Engineer: The target is sperm-specific class P protein 16 from Rhabditida: MSLTADPPACTVPAAGGSSTHKLVNGGADKLIFKIKSSNNNEYRIVPVFGFVDPSGSKDVVITRTAGAPKEDKLVVHFAPAPADATDAQAAFAAVTPAGTVTIPMSATA
The starting antibody Fv, numbered sequentially along its heavy (HC) and light (LC) chains, is: VH: QVQLVQSGAEVKKPGASVKVSCKGSGYTFTEDFMHWVRQAPGQRLEWIGEIDPGDGYTKYNQKFKGRVTLTVDISASTAYMELSSLRSEDTAVYYCARQGDDYYTQFLDIWGQGTLVTVSS VL: DVVMTQSPLSLPVTPGEPASISCRSSQSVTSLFGYSLLNWYLQKPGQSPQLLIYGASNRASGVPDRFSGSGSGTDFTLKISRVEAEDVGVYYCMQDYDEPATFGQGTKVEIK

Backbone model:
């Protein structure tokens, strides 16, 4: 089972901007995910919980507000989705994560 | 049940180092950031830094940068804080705390019992 | 660093009466997305801190509904609608808006 991000890194202006990343499920199992950010002050991530169908993808939008340039990251925790789960946030509470995808976030001056 | 259990009290001399451990149980250790916070007698709480146990990513309060090192041993589900070049003003109770989150806010939802570090001649 | 200022620093209360604690920050701790990065903790005598309120107004799991938080920007309030004996201890506000995270001085709530 695998999950990848395309593009694999986020670069946005320190003054603000957006970047869209596809979480790509290359495998046969439906995946559930939860996203954590090292900087929830300057970055908003939508969605932070979700599912990715087998051989499918899910768009994640990263939005930055103005702030000092520094290096940050998102960590996407993922696992096989519980059977018949429809609410990713509720379902992830009972899941043991099986892997991670890290998206570096760089803010340019 | 989620639990953080810290190592016992330490007495150190000025100039020495101390390494405090924090063992997590009841959750997936690598899923959540671990924070360190201290409280000197009669003083407010003071944030020291944080570590992502999954990859060793750290942030430090600049006040402690150069003297503090945060590490983890994933196989033991244990986080460590090492503080070097100790001074008497480093006498405090040191806490580890797990970061919980709502996806737009961060908070420290589970705390260890604290470790008293006393620095005296 | 963001300076967090609590008032009062000492709050003697009678059980069953309301209590209110103020926290003011030296700069806004509300993000441009509208989220207040302001948490409240209670440290009961001899214990480690415990989370009461996160994001200015959200009660943590297991926290009784007599606790409520409000505010935005630089001014925040924790209210206890009816103080109980188990509520004694030191209350701290904490901001996680600007690095480093910082705490208020604490408000000692005690039974008079």
């Amino acid at each position: 089972m695998s999950l990848t991000a395309d593009p694999p890194a986020c670069t946005v202006p320190a003054a603000g901007g957006s970047s869209t990343h596809k979480l790509v499920n290359g495998g046969a199992d439906k995946l559930i995910f939860k996203i954590k950010s090292s900087n929830n002050n300057e970055y908003r991530i939508v969605p932070v919980f979700g599912f990715v169908d087998p051989s499918g993808s899910k768009d994640v939008v990263i939005t930055r507000t103005a702030g000092a340039p520094k290096e940050d990251k998102l960590v996407v925790h993922f696992a096989p989705a519980p059977a018949d789960a429809t609410d990713a946030q509720a379902a992830f509470a009972a899941v043991t994560p099986a892997g991670t995808v890290t998206i570096p976030m760089s803010a340019t001056a | 049940q989620v639990q953080l259990v810290q190592s016992g009290a330490e007495v150190k001399k000025p100039g020495a180092s101390v390494k405090v451990s924090c063992k997590g149980s009841g959750y997936t250790f690598t899923e959540d950031f671990m924070h360190w916070v201290r409280q000197a007698p009669g003083q407010r709480l003071e944030w020291i830094g944080e570590i992502d146990p999954g990859d060793g990513y750290t942030k430090y309060n600049q006040k402690f940068k150069g003297r503090v090192t945060l590490t983890v041993d994933i196989s033991a589900s244990t986080a460590y804080m090492e503080l070097s070049s100790l001074r008497s003003e480093d006498t405090a109770v040191y806490y580890c705390a797990r970061q919980g989150d709502d996806y737009y806010t961060q908070f420290l939802d589970i705390w260890g019992q604290g470790t008293l570090v006393t620095v005296s001649s | 660093d963001v300076v967090m200022t609590q008032s009062p620093l000492s709050l003697p209360v009678t059980p069953g009466e309301p209590a209110s604690i103020s926290c003011r920050s030296s700069q806004s701790v509300t993000s441009l997305f509208g989220y207040s990065l302001l948490n409240w903790y209670l440290q009961k005598p001899g214990q480690s801190p415990q989370l009461l309120i996160y994001g200015a107004s959200n009660r943590a799991s297991g926290v009784p509904d007599r606790f409520s938080g409000s505010g935005s920007g630089t001014d925040f309030t924790l209210k206890i609608s009816r103080v109980e004996a188990e509520d004694v201890g030191v209350y701290y506000c904490m901001q996680d808006y600007d690095e480093p995270a910082t705490f208020g001085q604490g408000t000692k709530v005690e039974i008079k």

Analyst: All structures and changes in binding are computed predictions, unconfirmed by measurement.

Engineer: Is HC p.Thr30Val/LC p.Ser31Lys likely to hurt the interaction?

Analyst: Yes, it is predicted to hurt. HC Thr30 has no stable contact, and LC Ser31 only grazes target Asn41. The mutant cannot be placed reliably, so the cause is unclear.

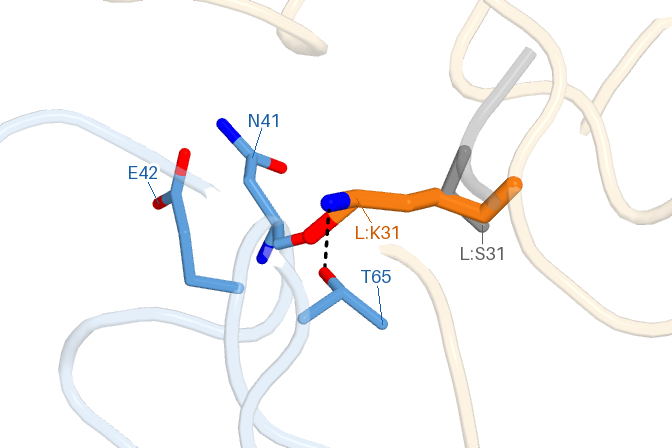
LC p.Ser31Lys near target Asn41, Glu42 and Thr65, with the old side chain gray, the new one orange and target residues blue. Only one of the repeated predictions is pictured each time, with dashes for its possible hydrogen bonds; the text goes by what most predictions agree on, which may be fewer bonds.

Engineer: Is LC p.Leu37Phe an upgrade over the parent?

Analyst: No, it's a predicted downgrade. LC Leu37 rests against target Asn41. The larger ring may fit poorly in this version of the loop, but there is no dependable pose to show that.

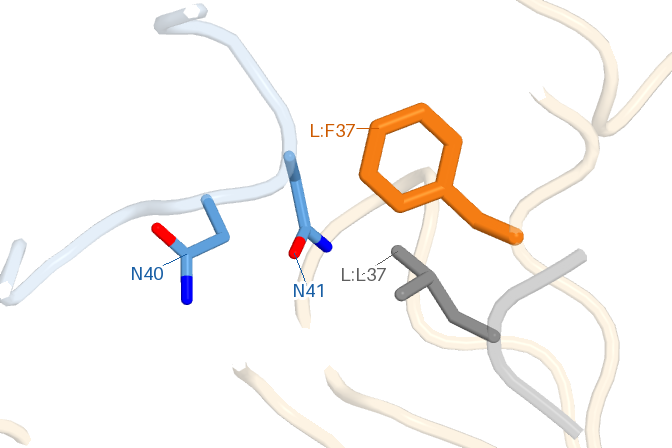
LC p.Leu37Phe near target Asn40 and Asn41.

Engineer: Is binding gained or reduced with HC p.Glu31Gly?

Analyst: Neither; predicted binding is about the same, so the parent stays. Glycine keeps the backbone hydrogen bond to target Lys36 but gives up a salt bridge with Lys34 and packing on Pro97. A new hydrogen bond from HC Gln106 to target Asn40 may compensate.

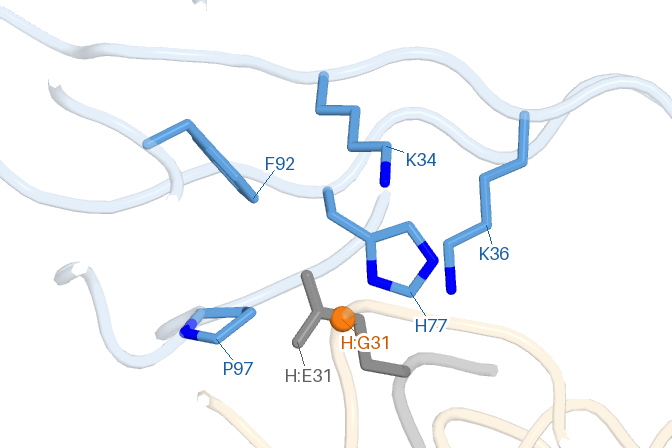
HC p.Glu31Gly near target Lys34, Lys36 and Pro97.

Engineer: Does HC p.Asp52Tyr/HC p.Tyr104Trp/LC p.Glu99Tyr hurt binding?

Analyst: Yes, predicted binding falls sharply, and no reliable pose emerges. HC Asp52 forms a salt bridge with target Lys73, whereas the other two positions make only glancing contacts. Losing that charge pair is a plausible cause, though the mutations aren't separated.

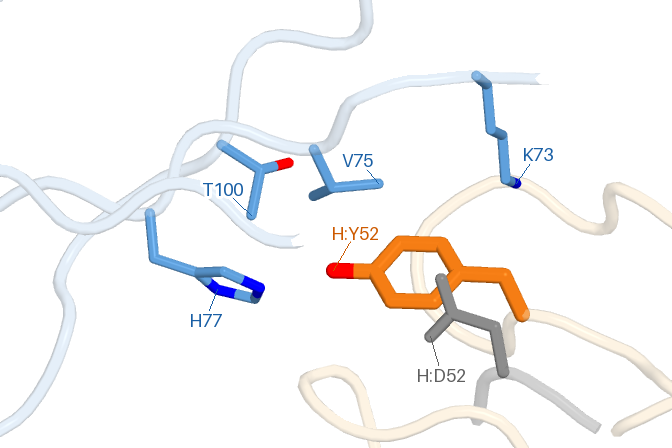
HC p.Asp52Tyr near target Lys73, Val75 and His77.

Engineer: Is HC p.Tyr103Gly an upgrade?

Analyst: Yes, it's a predicted upgrade and becomes the parent. Tyrosine lies against target Val48 and Phe49, while glycine merely brushes Asn40 and Val48. Reduced packing doesn't explain a gain; perhaps glycine lets the loop settle more comfortably.

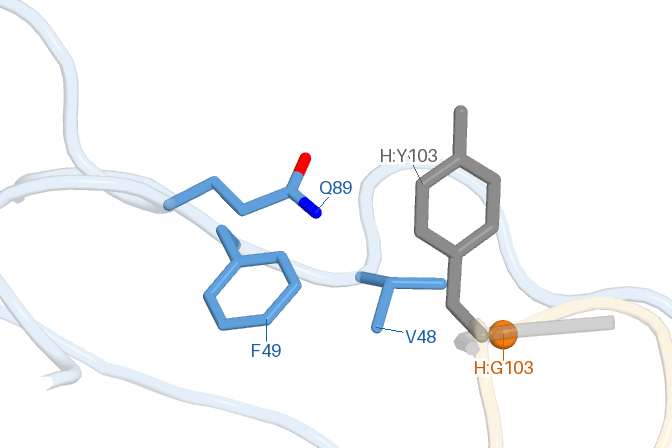
HC p.Tyr103Gly near target Val48, Phe49 and Gln89.

Engineer: Is binding gained or reduced with HC p.Glu31Val?

Analyst: Neither, by prediction, and the parent stays. Valine loses the backbone hydrogen bond to target Lys36, keeps packing on His77 and adds Pro97, while HC Phe33 meets target Lys36. Added packing may balance the lost bond.

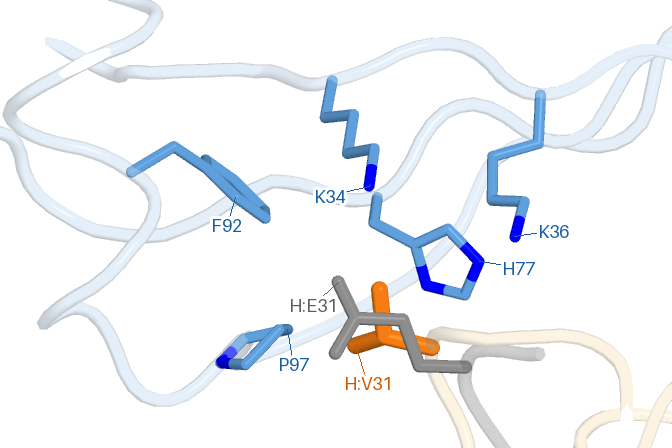
HC p.Glu31Val near target Lys36, His77 and Pro97.

Engineer: Is LC p.Leu32Gly/LC p.Leu37Phe likely to hurt?

Analyst: No, it is predicted to help, and both mutations are carried forward. LC Gly32 largely releases target Thr65, but LC Phe37 packs against target Asn40 and Asn41, where leucine now only grazes Asn41. LC Phe33 also gains target Arg64, while HC Tyr104 leaves target Arg44. Since LC Phe37 alone is unfavorable in the starting design, its ring may need room provided by LC Gly32 or HC Gly103.

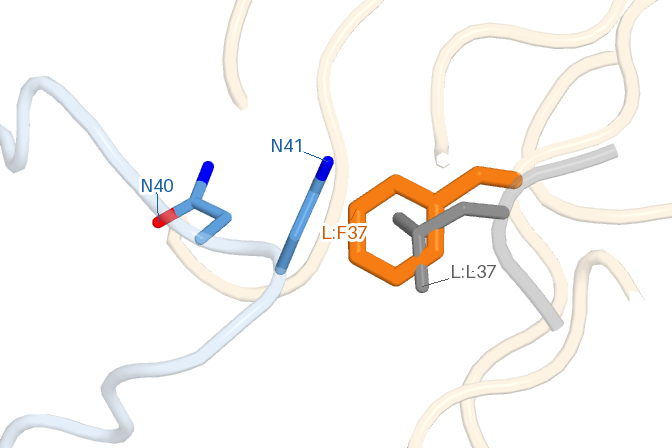
LC p.Leu37Phe beside target Asn40 and Asn41.

Engineer: Is HC p.Gly103Val an upgrade over this parent?

Analyst: No, it's a predicted downgrade. Valine packs against target Val48, HC Tyr104 regains target Arg44, and HC Asp101 pairs with target Lys34. However, hydrogen bonds disappear from HC Glu31 to target Lys36 and from HC Asp101 and HC Gln106 to target Asn40. Those losses may outweigh the gains.

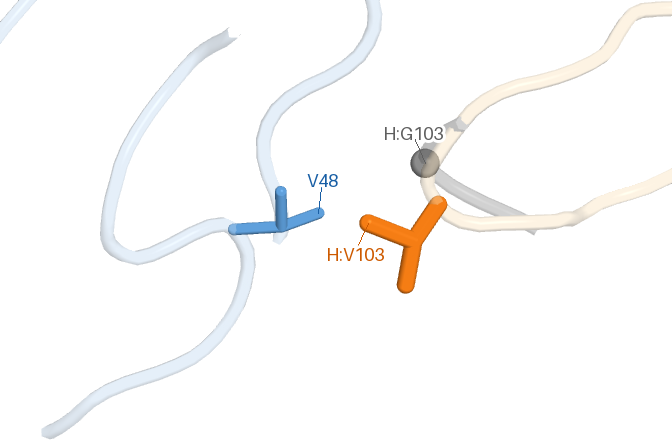
HC p.Gly103Val near target Val48.

Engineer: Is binding gained or reduced with HC p.Glu31Val on the current parent?

Analyst: Neither; predicted binding hardly moves, and the mutation isn't kept. Both residues make the backbone hydrogen bond to target Lys36 and rest on His77 and Pro97, suggesting the charge is dispensable. HC Asp101 trades its hydrogen bond to target Asn40 for a salt bridge with Lys36, and LC Asp96 loses its backbone bond to target Asn41.

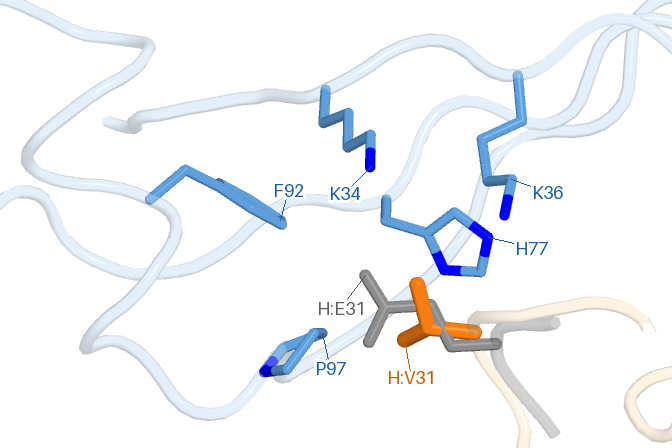
HC p.Glu31Val beside target Lys36, His77 and Pro97.

Engineer: Does HC p.Glu31Val/HC p.Gly103Val/HC p.Tyr104His hurt the interaction?

Analyst: No, it is predicted to help, and this mutant becomes the parent. HC Tyr104 only skims target Asn40, whereas histidine packs against Arg44 and Val48 and hydrogen-bonds to the Ile45 backbone. HC Val31 keeps its packing without the bond to target Lys36, and HC Val103 makes little contact. Hydrogen bonds from HC Asp101 to target Asn40 and LC Asp96 to target Asn41 also go. Neither valine helps alone, which points to histidine's compact, polar ring, though it may depend on them.

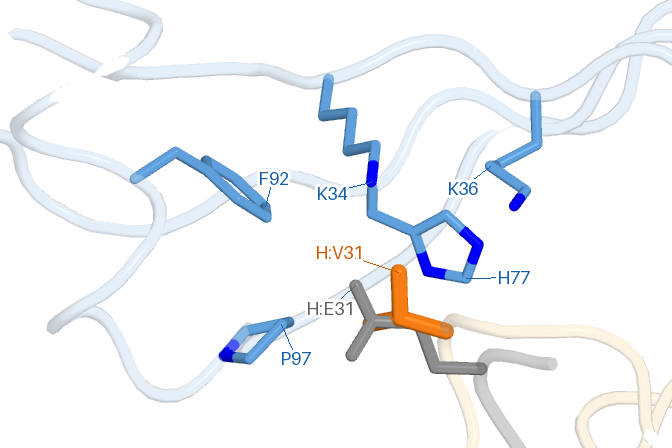
HC p.Glu31Val near target Lys36, His77 and Pro97.

Engineer: Is LC p.Phe33Tyr/LC p.Tyr35Trp/LC p.Asp98Ser an upgrade?

Analyst: No, it's a large predicted downgrade. LC Phe33 nestles against target Glu42, Tyr43, Arg44, Thr63, Arg64 and Thr65, but tyrosine retains only Arg44 and Thr63. LC Trp35 loses a faint contact with target Arg44, and LC Ser98 just reaches target Asn41. The pose shifts, LC Phe37 loses its packing, and target Lys36 switches from HC Asp32 to HC Asp52. The added hydroxyl may not fit, though any of these mutations could contribute.

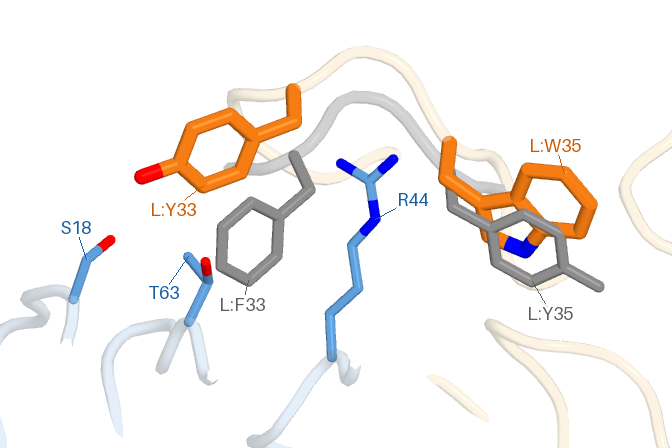
LC p.Phe33Tyr/LC p.Tyr35Trp near target Ser18, Arg44 and Thr63, with the old binder laid onto the new pose.

Engineer: Is binding gained or reduced with LC p.Gly32Leu/LC p.Tyr35Thr/LC p.Phe37Met?

Analyst: Greatly reduced, by prediction. LC Leu32 regains target Thr65, and both LC Thr35 and the LC Phe33 backbone hydrogen-bond to target Arg44. Yet methionine fails to replace the ring's packing on target Asn40 and Asn41, and LC Phe33 loses target Arg64. That aromatic packing may matter more than the added bonds.

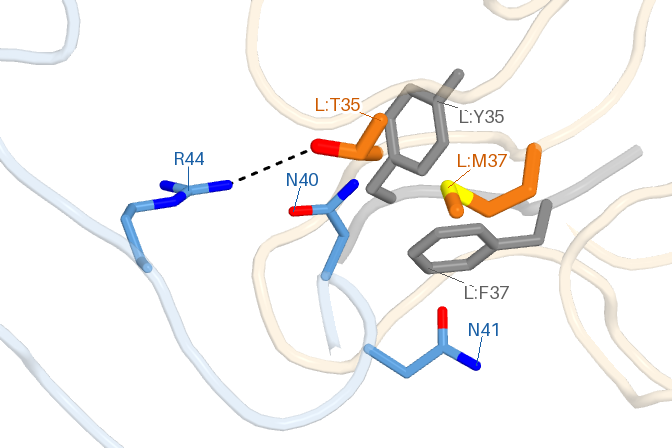
LC p.Tyr35Thr/LC p.Phe37Met near target Asn40, Asn41 and Arg44.

Engineer: Is HC p.Asp55Trp/LC p.Phe33Asn likely to hurt?

Analyst: Yes, the predicted loss is large, with no trustworthy pose. The mutant removes both the HC Asp55 salt bridge to target Lys73 and the extensively packed LC Phe33 ring. Either could be responsible.

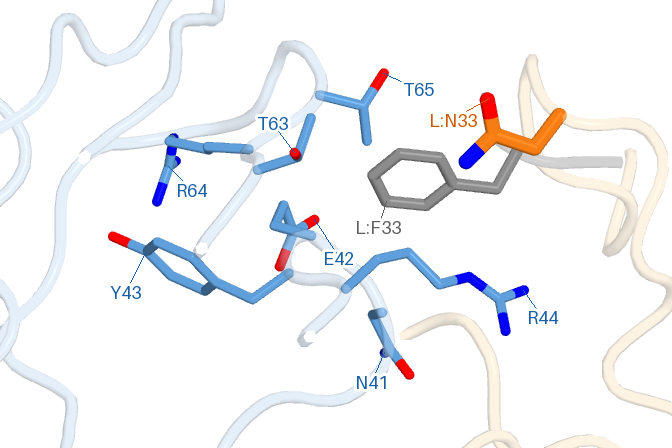
LC p.Phe33Asn near target Tyr43, Arg44, Thr63 and Thr65, with the mutant laid onto the parent's pose.

Engineer: Is HC p.Val31Asn/HC p.Asp102Arg an upgrade?

Analyst: No, it's a steep predicted downgrade. Asparagine exchanges packing on target His77 and Pro97 for a backbone bond to Lys36, and arginine loses aspartate's hydrogen bond to target Gln89. Target Lys36 again switches from HC Asp32 to HC Asp52. Since HC position 31 tolerates even glycine in the starting design, reversing a charge near this lysine-rich surface is the likelier cause.

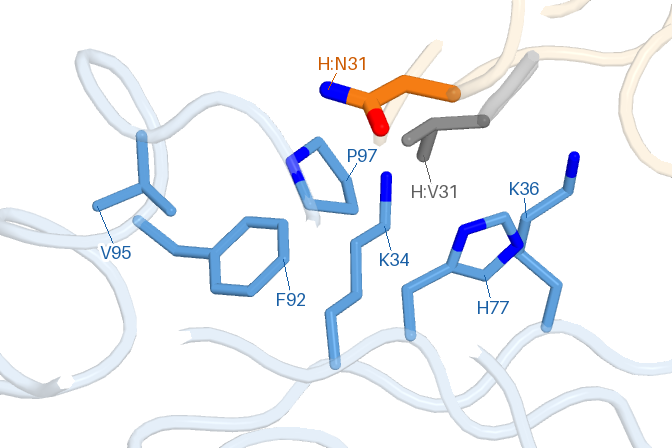
HC p.Val31Asn near target Lys36, His77 and Pro97.

Engineer: Is binding gained or reduced with HC p.His104Ile?

Analyst: Predicted binding is greatly reduced. Isoleucine only grazes target Asn40, losing the packing on Arg44 and Val48 and the bond to the Ile45 backbone. This single mutation shows the histidine's importance in this parent, probably because its ring can both pack and hydrogen-bond.

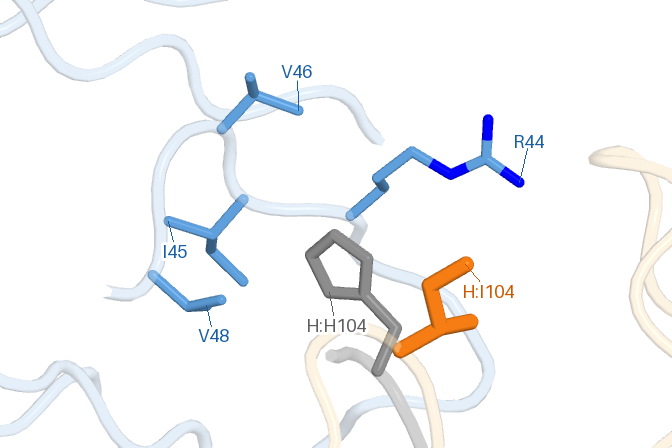
HC p.His104Ile near target Arg44, Ile45 and Val48.

Engineer: Does LC p.Phe33Tyr/LC p.Phe37Tyr hurt the interaction?

Analyst: Yes, it is predicted to hurt badly. Of phenylalanine's broad contacts, LC Tyr33 keeps only target Thr63. LC Tyr37 scarcely reaches target Asn40, and LC Tyr97 stops packing on target Asn41. New HC contacts with target Lys36, Phe49 and Lys73 don't make up the difference. At least one site probably cannot accommodate a hydroxyl.

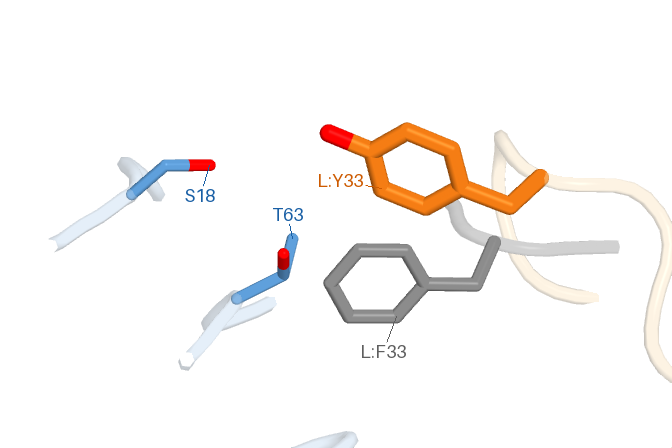
LC p.Phe33Tyr near target Ser18 and Thr63, with the old binder laid onto the new pose.

Engineer: Which design is best overall?

Analyst: The one carrying HC p.Glu31Val/HC p.Tyr103Val/HC p.Tyr104His/LC p.Leu32Gly/LC p.Leu37Phe. It is predicted to bind far better than the start, with moderate confidence in its interface. Its sequence is: VH: QVQLVQSGAEVKKPGASVKVSCKGSGYTFTVDFMHWVRQAPGQRLEWIGEIDPGDGYTKYNQKFKGRVTLTVDISASTAYMELSSLRSEDTAVYYCARQGDDVHTQFLDIWGQGTLVTVSS VL: DVVMTQSPLSLPVTPGEPASISCRSSQSVTSGFGYSFLNWYLQKPGQSPQLLIYGASNRASGVPDRFSGSGSGTDFTLKISRVEAEDVGVYYCMQDYDEPATFGQGTKVEIK

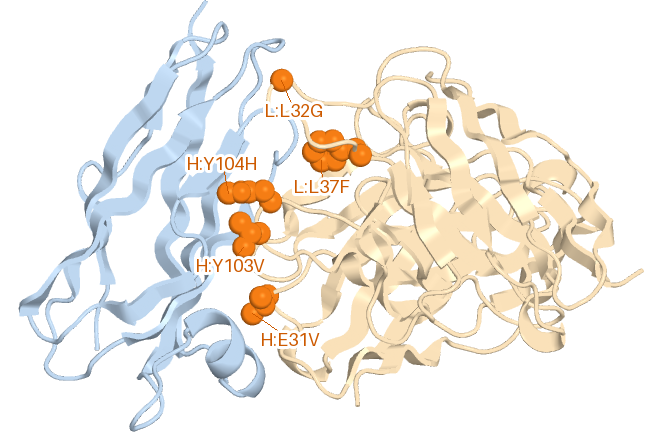
The final complex, with the target pale blue, the binder pale orange and side chains that differ from the start as orange spheres.

Engineer: What does this target want from a binder?

Analyst: The predictions favor acidic side chains facing its lysines: HC Asp32 and HC Asp101 at target Lys34 and Lys36, and HC Asp52 and HC Asp55 at target Lys73. They also favor closely fitted rings: HC His104 at target Arg44, Ile45 and Val48, LC Phe33 between the target stretches around Tyr43 and Arg64, and LC Phe37, accompanied by LC Gly32, on target Asn40 and Asn41. HC position 31 is fairly tolerant, while the preference at HC position 103 appears to depend on its neighbors.

They disfavor isoleucine at HC position 104. Judging only from combined mutations, they also disfavor removing the acids facing target Lys73, reversing the charge of HC Asp102, and replacing those LC phenylalanines, even with tyrosine.